The target is a DUF306 domain-containing protein from Paracoccus, and the site of interest is a loop together with the strand and helix that flank it. The binder is an antibody Fv.

Target sequence: MISALRIVAISTTLATLAACGPEPLPADGTGFEGGIPFGTYTMVGFGQEAVPTRDARIRLTPGQISGNGPCNTFTAVNAATLPQISVSTMNWTDNPCGHKGFEGRFFEALTQASQAEWSGGVLKVKSPLGWMTLERSGN

Starting design: VH: QVQLVQSGAEVKKPGASVKVSCKAFGYTFTGRAMHWVRQAPGQGLEWVGWIITSDGDTNYAQKFQGRVTMTRDTSISTAYMELSRLRSDDTAVYYCARDGSPTTGEEIWGQGTMVTVSS VL: DIQMTQSPSSVSASVGDRVTIACRASESISSDLNWYQQRPGKAPQLLIYAASFLQSGVPSRFSGSGSGTDFTLTINSLQPEDFATYYCQQDASDSYTFGGGTKLEIK

Folding the sequences together gives this model.
Amino acid sequence: MISALRIVAISTTLATLAACGPEPLPADGTGFEGGIPFGTYTMVGFGQEAVPTRDARIRLTPGQISGNGPCNTFTAVNAATLPQISVSTMNWTDNPCGHKGFEGRFFEALTQASQAEWSGGVLKVKSPLGWMTLERSGN
Amino acid sequence: QVQLVQSGAEVKKPGASVKVSCKAFGYTFTGRAMHWVRQAPGQGLEWVGWIITSDGDTNYAQKFQGRVTMTRDTSISTAYMELSRLRSDDTAVYYCARDGSPTTGEEIWGQGTMVTVSS
Amino acid sequence: DIQMTQSPSSVSASVGDRVTIACRASESISSDLNWYQQRPGKAPQLLIYAASFLQSGVPSRFSGSGSGTDFTLTINSLQPEDFATYYCQQDASDSYTFGGGTKLEIK
């Protein structure tokens, strides 16, 4: 809430409120949708394979799926309501690095994801390329 | 009609430097990183490094560290590779290649630039 | 650097044959392996990424398999245009490396 007229004594403390600085991936645990907690999840499995790195993450927020692979960040619009997933728009950065093949499969699976399941501290995301298995990060 | 067009062949003496250019057409140049790969006559492929075209950040194969410099000029959509202190075993075709999409692996290669190092 | 060893170094086969080309990594690379085709006098072209995924426009007679350290490229029912050299390449690390190549000659 921005009003130049409120700069007096409260603006500095209000600025700390307004500067609720972007809490990167760890700002999780606030709310849920369709039984799925919002927040940040670290990928640990893909189909029948162990992941080659723990640098892949998904952040769930209302209407949005975002995060990163080993090389790149992404954002996606979820046109469905969790636990259902229907990615309507997905954008990502396009940098090379190690594990690029794994990242390509991960991003392709996300674009085709159809549902999430949450049980016992584990998130599973269904795709035609296999189920992605994720653990809740940091909280 | 994505295309990478490289500069022409070069003949150099040992100890010299060479700078190869790679001009991009048909896509947003800063949207994709650029790789450099070389191939000595009759030999296999050797990765030299990449440059992130948007900010100029680079990563080189250890073999070339200290001798290679990759740059770009975003105003003319052109990437460059400069190799210094040339030796006869640097004789090769040098390719630029646009980094692939994370989802498709789509790569586009330049036509190659022959660099000959002879005394 | 991760070393990539290809075998055989060359192979001669007839149109219609099935050919298998092997690639071994010096350490586990999971599925972070690509296959390239290079026709004589041409730049390389990506065929397969992530060990088994076909690049757009690649005929279905090409397939890749493997994970960890041992990988294969299989070409079913060879065609005359498959005469080329094939390279594996790992992208599991920030320092990419290619195999030594396999030259496929069609009789």

The site runs from W92, on a strand, through the loop D94 to H99, into a helical stretch carrying K100, G101, F102, R105, F107 and E108. P52 and L129 join it from other loops. Target residues have no prefix, while binder residues take H: for the heavy chain or L: for the light, numbered sequentially along each chain. All structures and binding outcomes here come from computation, and none has been measured.

Each mutant is built on and compared with the best design so far, the incumbent. At the outset this is the starting design, which cannot be placed reliably on the target, so its contacts are unknown.

The first mutant is L:D91->Y, in CDR-L3. Predicted affinity is lower, and the mutation is dropped. A small acid has become a large aromatic, but the mutant has no reliable placement either, so we cannot tell whether charge or size matters.

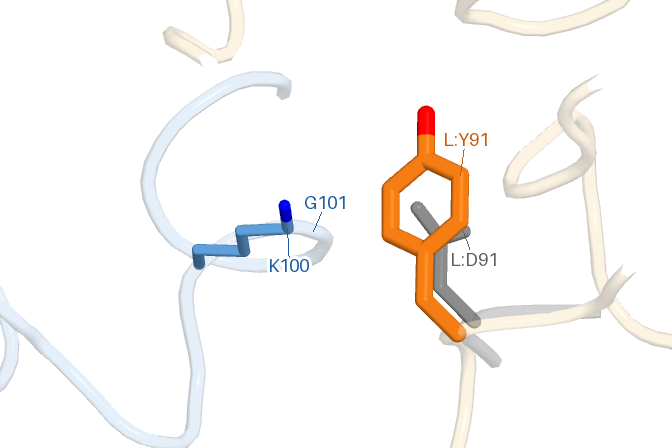
L:D91->Y near target K100 and G101, with the old binder laid onto the new pose, the old side chain gray, the new one orange and target residues blue. These views use one predicted model apiece and draw its polar contacts as dashes; the text counts only contacts that most of the models share.

In CDR-H3, H:D99->E keeps the negative charge and lengthens the side chain by a methylene. The result is lower predicted affinity, so aspartate stays. The binding geometry remains uncertain and offers no explanation.

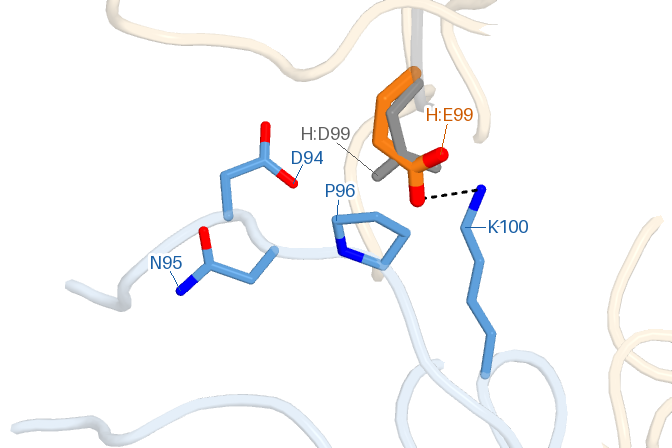
H:D99->E with target D94, N95, P96 and K100.

L:A50->V replaces a methyl group in CDR-L2 with a branched hydrophobic side chain. Predicted affinity comes out lower than the incumbent's. Valine may need more room than this position allows, although there is no trustworthy complex in which to check that.

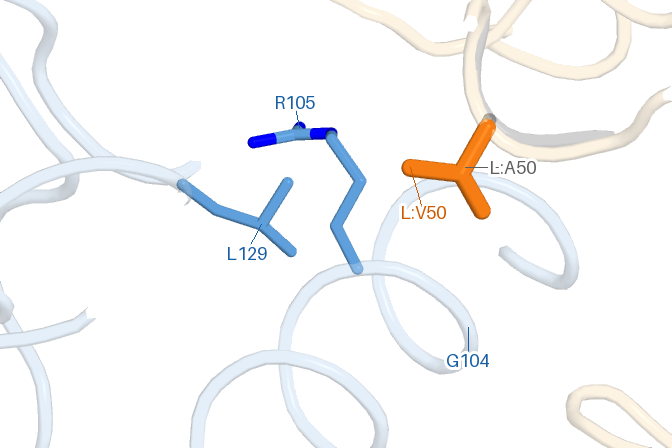
L:A50->V near target G104, R105 and L129, with the old binder laid onto the new pose.

H:W50->R exchanges a broad aromatic ring in CDR-H2 for a flexible, positively charged side chain. This mutant has lower predicted affinity, and tryptophan is retained. Losing a flat packing surface is a plausible cost, but the mutant's contacts are unresolved.

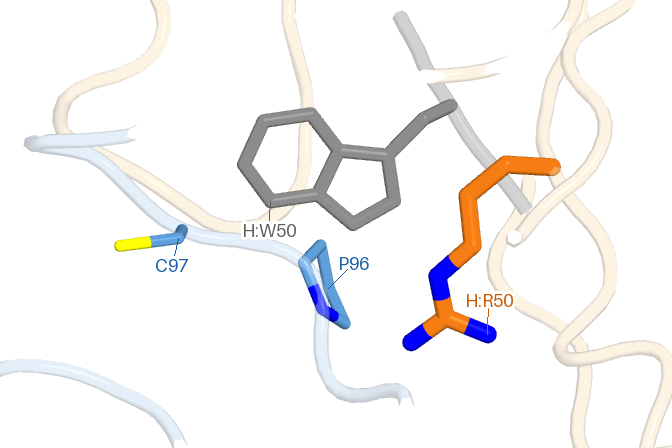
H:W50->R beside target P96 and C97.

In CDR-L3, L:Y96->W enlarges the ring system and removes the hydroxyl. Predicted affinity is lower, and the incumbent stands. With the complex still ill defined, the effects of added bulk and altered hydrogen bonding cannot be separated.

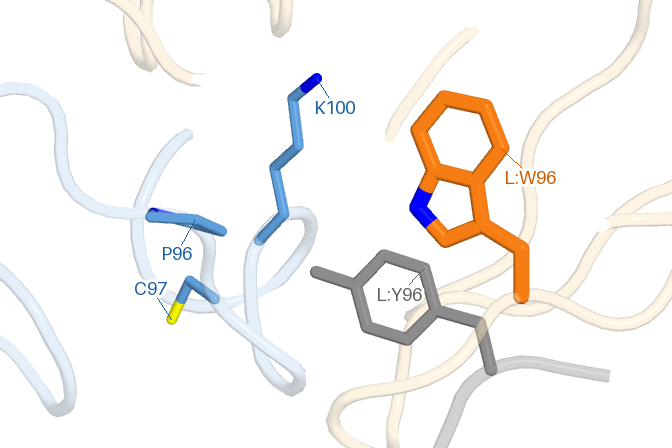
L:Y96->W with target P96, C97 and K100.

L:F53->Y adds a hydroxyl to a ring in CDR-L2. Predicted affinity is essentially unchanged, so phenylalanine stays. The hydroxyl appears to be tolerated, though the antibody still has no settled position on the target.

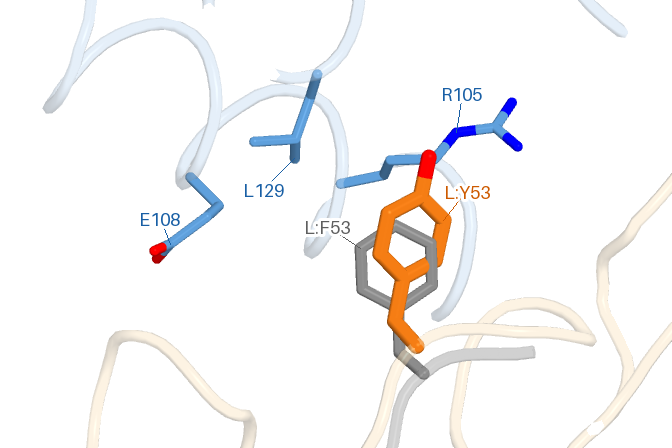
L:F53->Y near target R105, E108 and L129.

H:A33->G removes a methyl group from CDR-H1, where the alanine's contacts are unknown. Predicted affinity is higher, and this mutant becomes the incumbent. The complex can now be placed with enough confidence to read its contacts, and the backbone of H:G33 hydrogen-bonds to the backbone of target D94. Such a bond needs the main chains to approach closely. Glycine probably permits this by taking up less room, or by allowing a backbone shape that alanine disfavors.

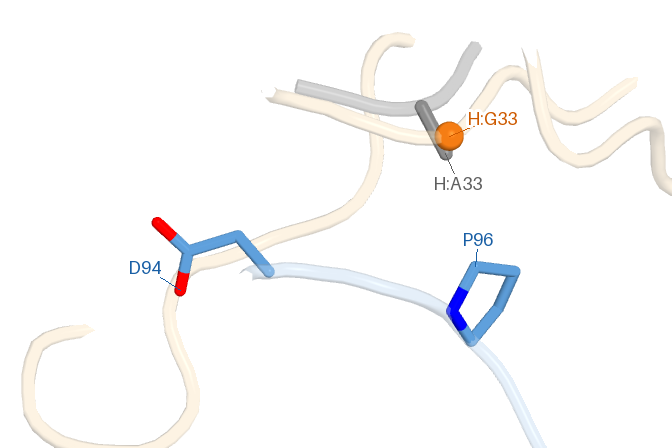
H:A33->G beside target D94 and P96.

H:D99->R reverses a charge in CDR-H3. In the incumbent, the aspartate rests against target P96 and forms a salt bridge with K100. The mutant has higher predicted affinity and is carried forward. Arginine only grazes target D94 and K100. Further along the loop, H:P102 gives up its packing against W92, K100 and F107, while H:T104 comes to lie against W92. These contacts do not readily explain the gain, though a rearrangement of CDR-H3 may contribute. A modelled salt bridge is evidently no guarantee that a residue is the best choice for its position.

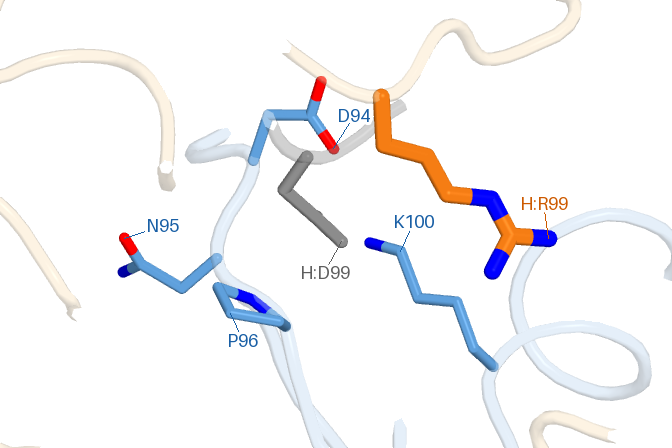
H:D99->R with target D94, N95, P96 and K100.

H:D55->S removes a negative charge from a CDR-H2 position that has no consistent contact with the target. Predicted affinity stays about level, and the mutation is not kept. Serine finds no steady partner either, which probably explains why the exchange matters so little.

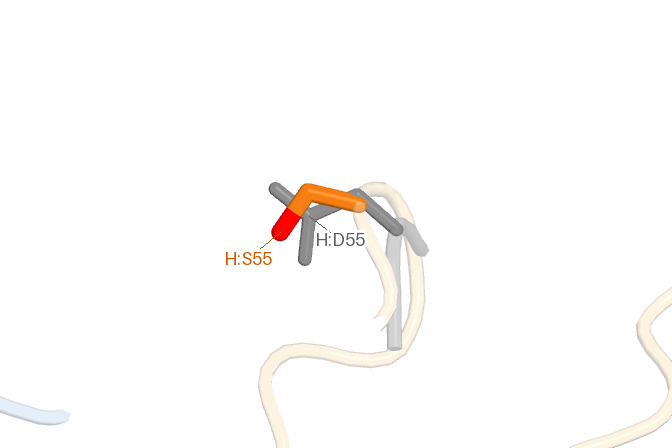
H:D55->S, with no target residue close enough to be drawn.

Also in CDR-H2, H:I52->S puts a small polar residue in place of an isoleucine that lies against target N95 and P96. Predicted affinity is far lower. Serine hydrogen-bonds to N95, as does H:S54, and H:W50 gains packing against C97. The light chain is affected too: L:D32 gains a salt bridge with R105 but loses its packing against H99 and its bond to the G101 backbone, and L:A50 loses contact with G101. The new interactions apparently cannot make up for isoleucine's nonpolar fit against the loop and the disturbed light-chain contacts. Isoleucine stays.

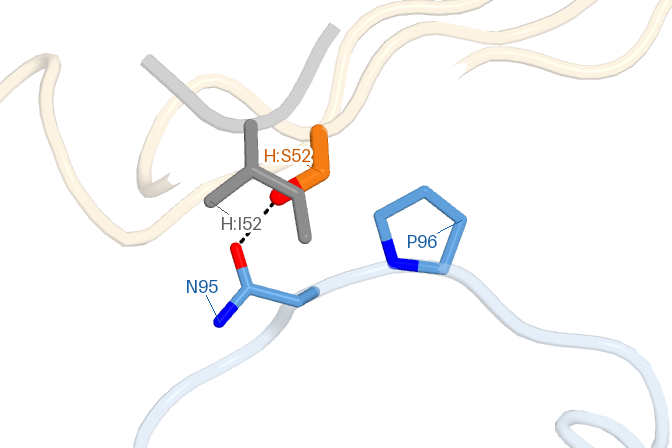
H:I52->S beside target N95 and P96.

L:D91->E lengthens a CDR-L3 residue that makes backbone-to-backbone hydrogen bonds with target H99 and K100, packs against K100 and bonds to the backbone of G101. The mutant's predicted affinity is lower, so it is set aside. Glutamate keeps all these interactions, and L:Y96 even gains packing against P96, so the contacts do not account for the loss. One possibility is that the longer, more flexible side chain costs more to hold in the same place.

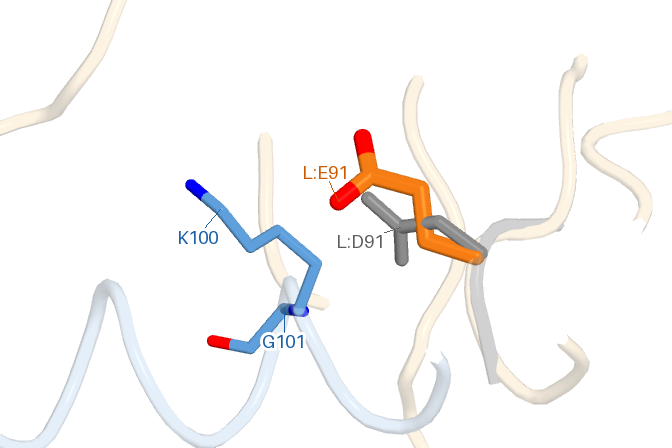
L:D91->E with target K100 and G101.

L:D94->K reverses the charge of a CDR-L3 aspartate that hydrogen-bonds to the backbone of target G98. Lower predicted affinity follows, and aspartate is retained. Lysine loses the bond and merely brushes C97 and G98. A carboxylate can accept a hydrogen bond from a backbone NH, whereas lysine's ammonium group cannot, which is a likely reason for the difference.

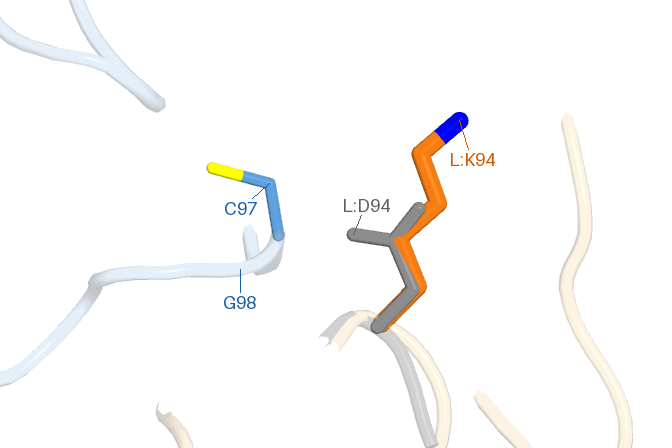
L:D94->K near target C97 and G98.

H:G33->L introduces a bulky side chain where CDR-H1 bonds to the backbone of target D94. Predicted affinity is much lower, and glycine remains. The antibody can no longer be placed reliably. Since glycine outperforms both alanine and leucine, the simplest inference is that a side chain here obstructs the close approach of the two backbones.

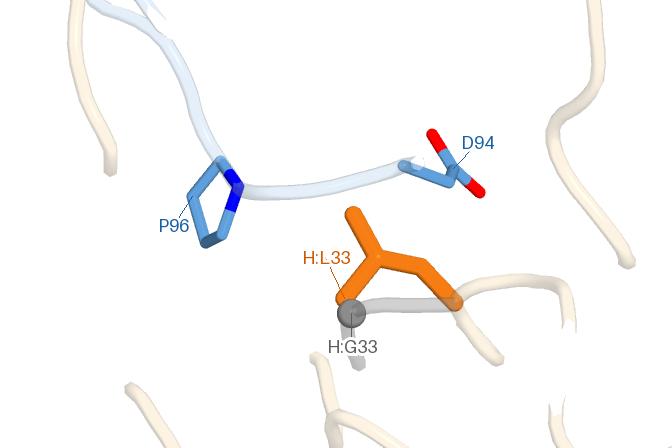
H:G33->L beside target D94 and P96.

The next mutant combines H:D57->K in CDR-H2, L:S30->Y in CDR-L1, and L:A92->K and L:S93->T in CDR-L3. In the incumbent, H:D57 has no steady target contact, L:S30 touches P52, L:A92 bonds backbone to backbone with H99, and L:S93 skims C97, G98 and H99.

Predicted affinity is higher, and all four mutations pass into the new incumbent. L:Y30 reaches F102 as well as P52, and L:K92 preserves the backbone bond to H99. L:T93 lightly touches C97 and G98, while H:K57 has no steady partner. A tyrosine ring spanning a proline and a phenylalanine is an attractive explanation, but charge changes too, and no mutation is tested alone. The gain belongs to the set.

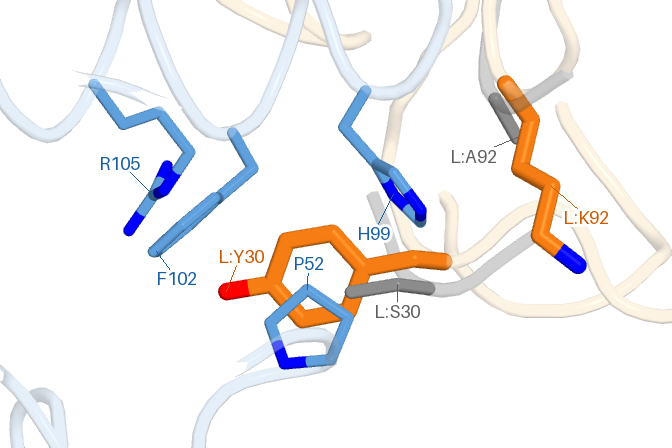
L:S30->Y and L:A92->K with target P52, H99, F102 and R105.

Another mutant combines H:G31->K in CDR-H1, H:P102->Y in CDR-H3, L:F53->W in CDR-L2 and L:D91->Y in CDR-L3. Beforehand, H:G31 and H:P102 make only glancing contact with target D94 and E108, respectively. L:F53 lies against R105 and L129, and L:D91 packs against K100 while its backbone bonds to those of H99 and K100.

Together they give lower predicted affinity, and none is kept. H:K31 packs against T93 and forms a backbone bond with D94, and H:Y102 contacts W92, G104 and F107. H:S101 also gains a backbone hydrogen bond to D94, and L:D32 a salt bridge with R105. However, L:W53 only grazes E108, and L:Y91 touches K100 and G101 without the former backbone bonds. H:T104 loses W92, and L:Y30 loses P52 and F102. The heavy chain's gains seem to come at the expense of the light chain's fit. L:D91->Y is a suspect, having also been unfavorable alone in the starting design, but its share here is not isolated.

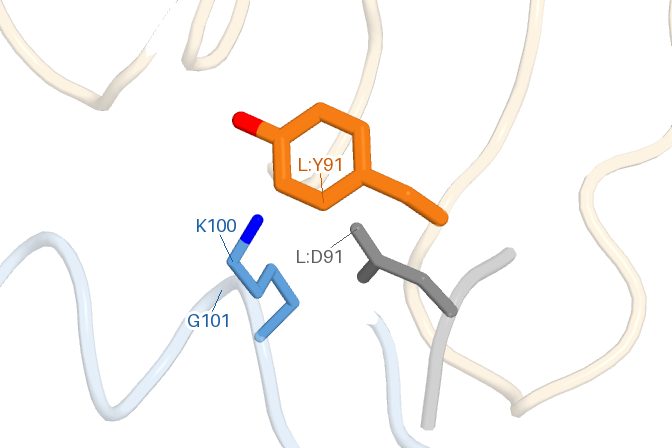
L:D91->Y beside target K100 and G101.

The best design overall therefore carries H:A33->G, H:D57->K, H:D99->R, L:S30->Y, L:A92->K and L:S93->T. Its predicted affinity is far higher than that of the starting design, and its interface is modelled with moderate confidence.

Final design: VH: QVQLVQSGAEVKKPGASVKVSCKAFGYTFTGRGMHWVRQAPGQGLEWVGWIITSDGKTNYAQKFQGRVTMTRDTSISTAYMELSRLRSDDTAVYYCARRGSPTTGEEIWGQGTMVTVSS VL: DIQMTQSPSSVSASVGDRVTIACRASESIYSDLNWYQQRPGKAPQLLIYAASFLQSGVPSRFSGSGSGTDFTLTINSLQPEDFATYYCQQDKTDSYTFGGGTKLEIK

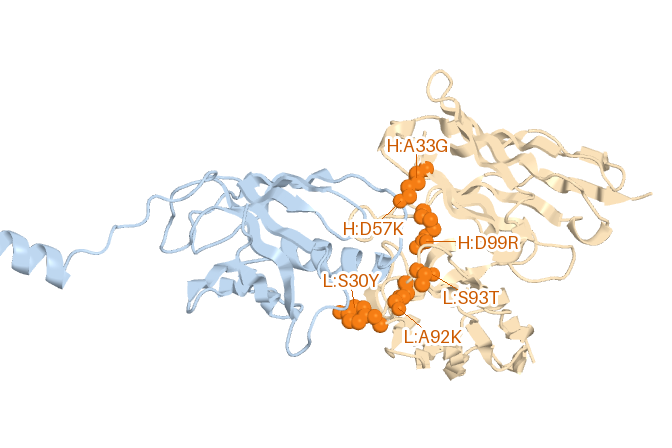
The whole final complex, with the target pale blue, the binder pale orange and the side chains that differ from the start as orange spheres.

The predictions favor a binder that follows the target's backbone closely from D94 to F102. On the heavy chain, this means glycine at H:33 for the backbone bond to D94, with H:R32 forming a salt bridge to the same residue. It also means substantial nonpolar side chains, H:I52 and H:W50, against N95, P96 and C97. On the light chain, L:D91 and L:K92 supply backbone bonds around H99 and K100, while L:Y96, L:D94 and L:D32 bond to the main chain at C97, G98, and G101 and F102, respectively. Aspartate is preferred to the alternatives tried at L:91 and L:94, and tyrosine to tryptophan at L:96.

Around this core, the favored design places aromatic rings at the edges, with L:Y30 against P52 and F102 and L:F53 against R105 and L129. It keeps the small L:A50 next to G101 and R105, and sets H:T103 and H:T104 against W92. Arginine is favored over an acid at H:99, although it makes little direct contact. The predictions argue most strongly against bulk at H:33 and a small polar residue at H:52. They also discourage enlarging L:50 or L:91, putting a positive charge at H:50 or L:94, and adding large side chains whose new contacts come at the cost of established backbone bonds.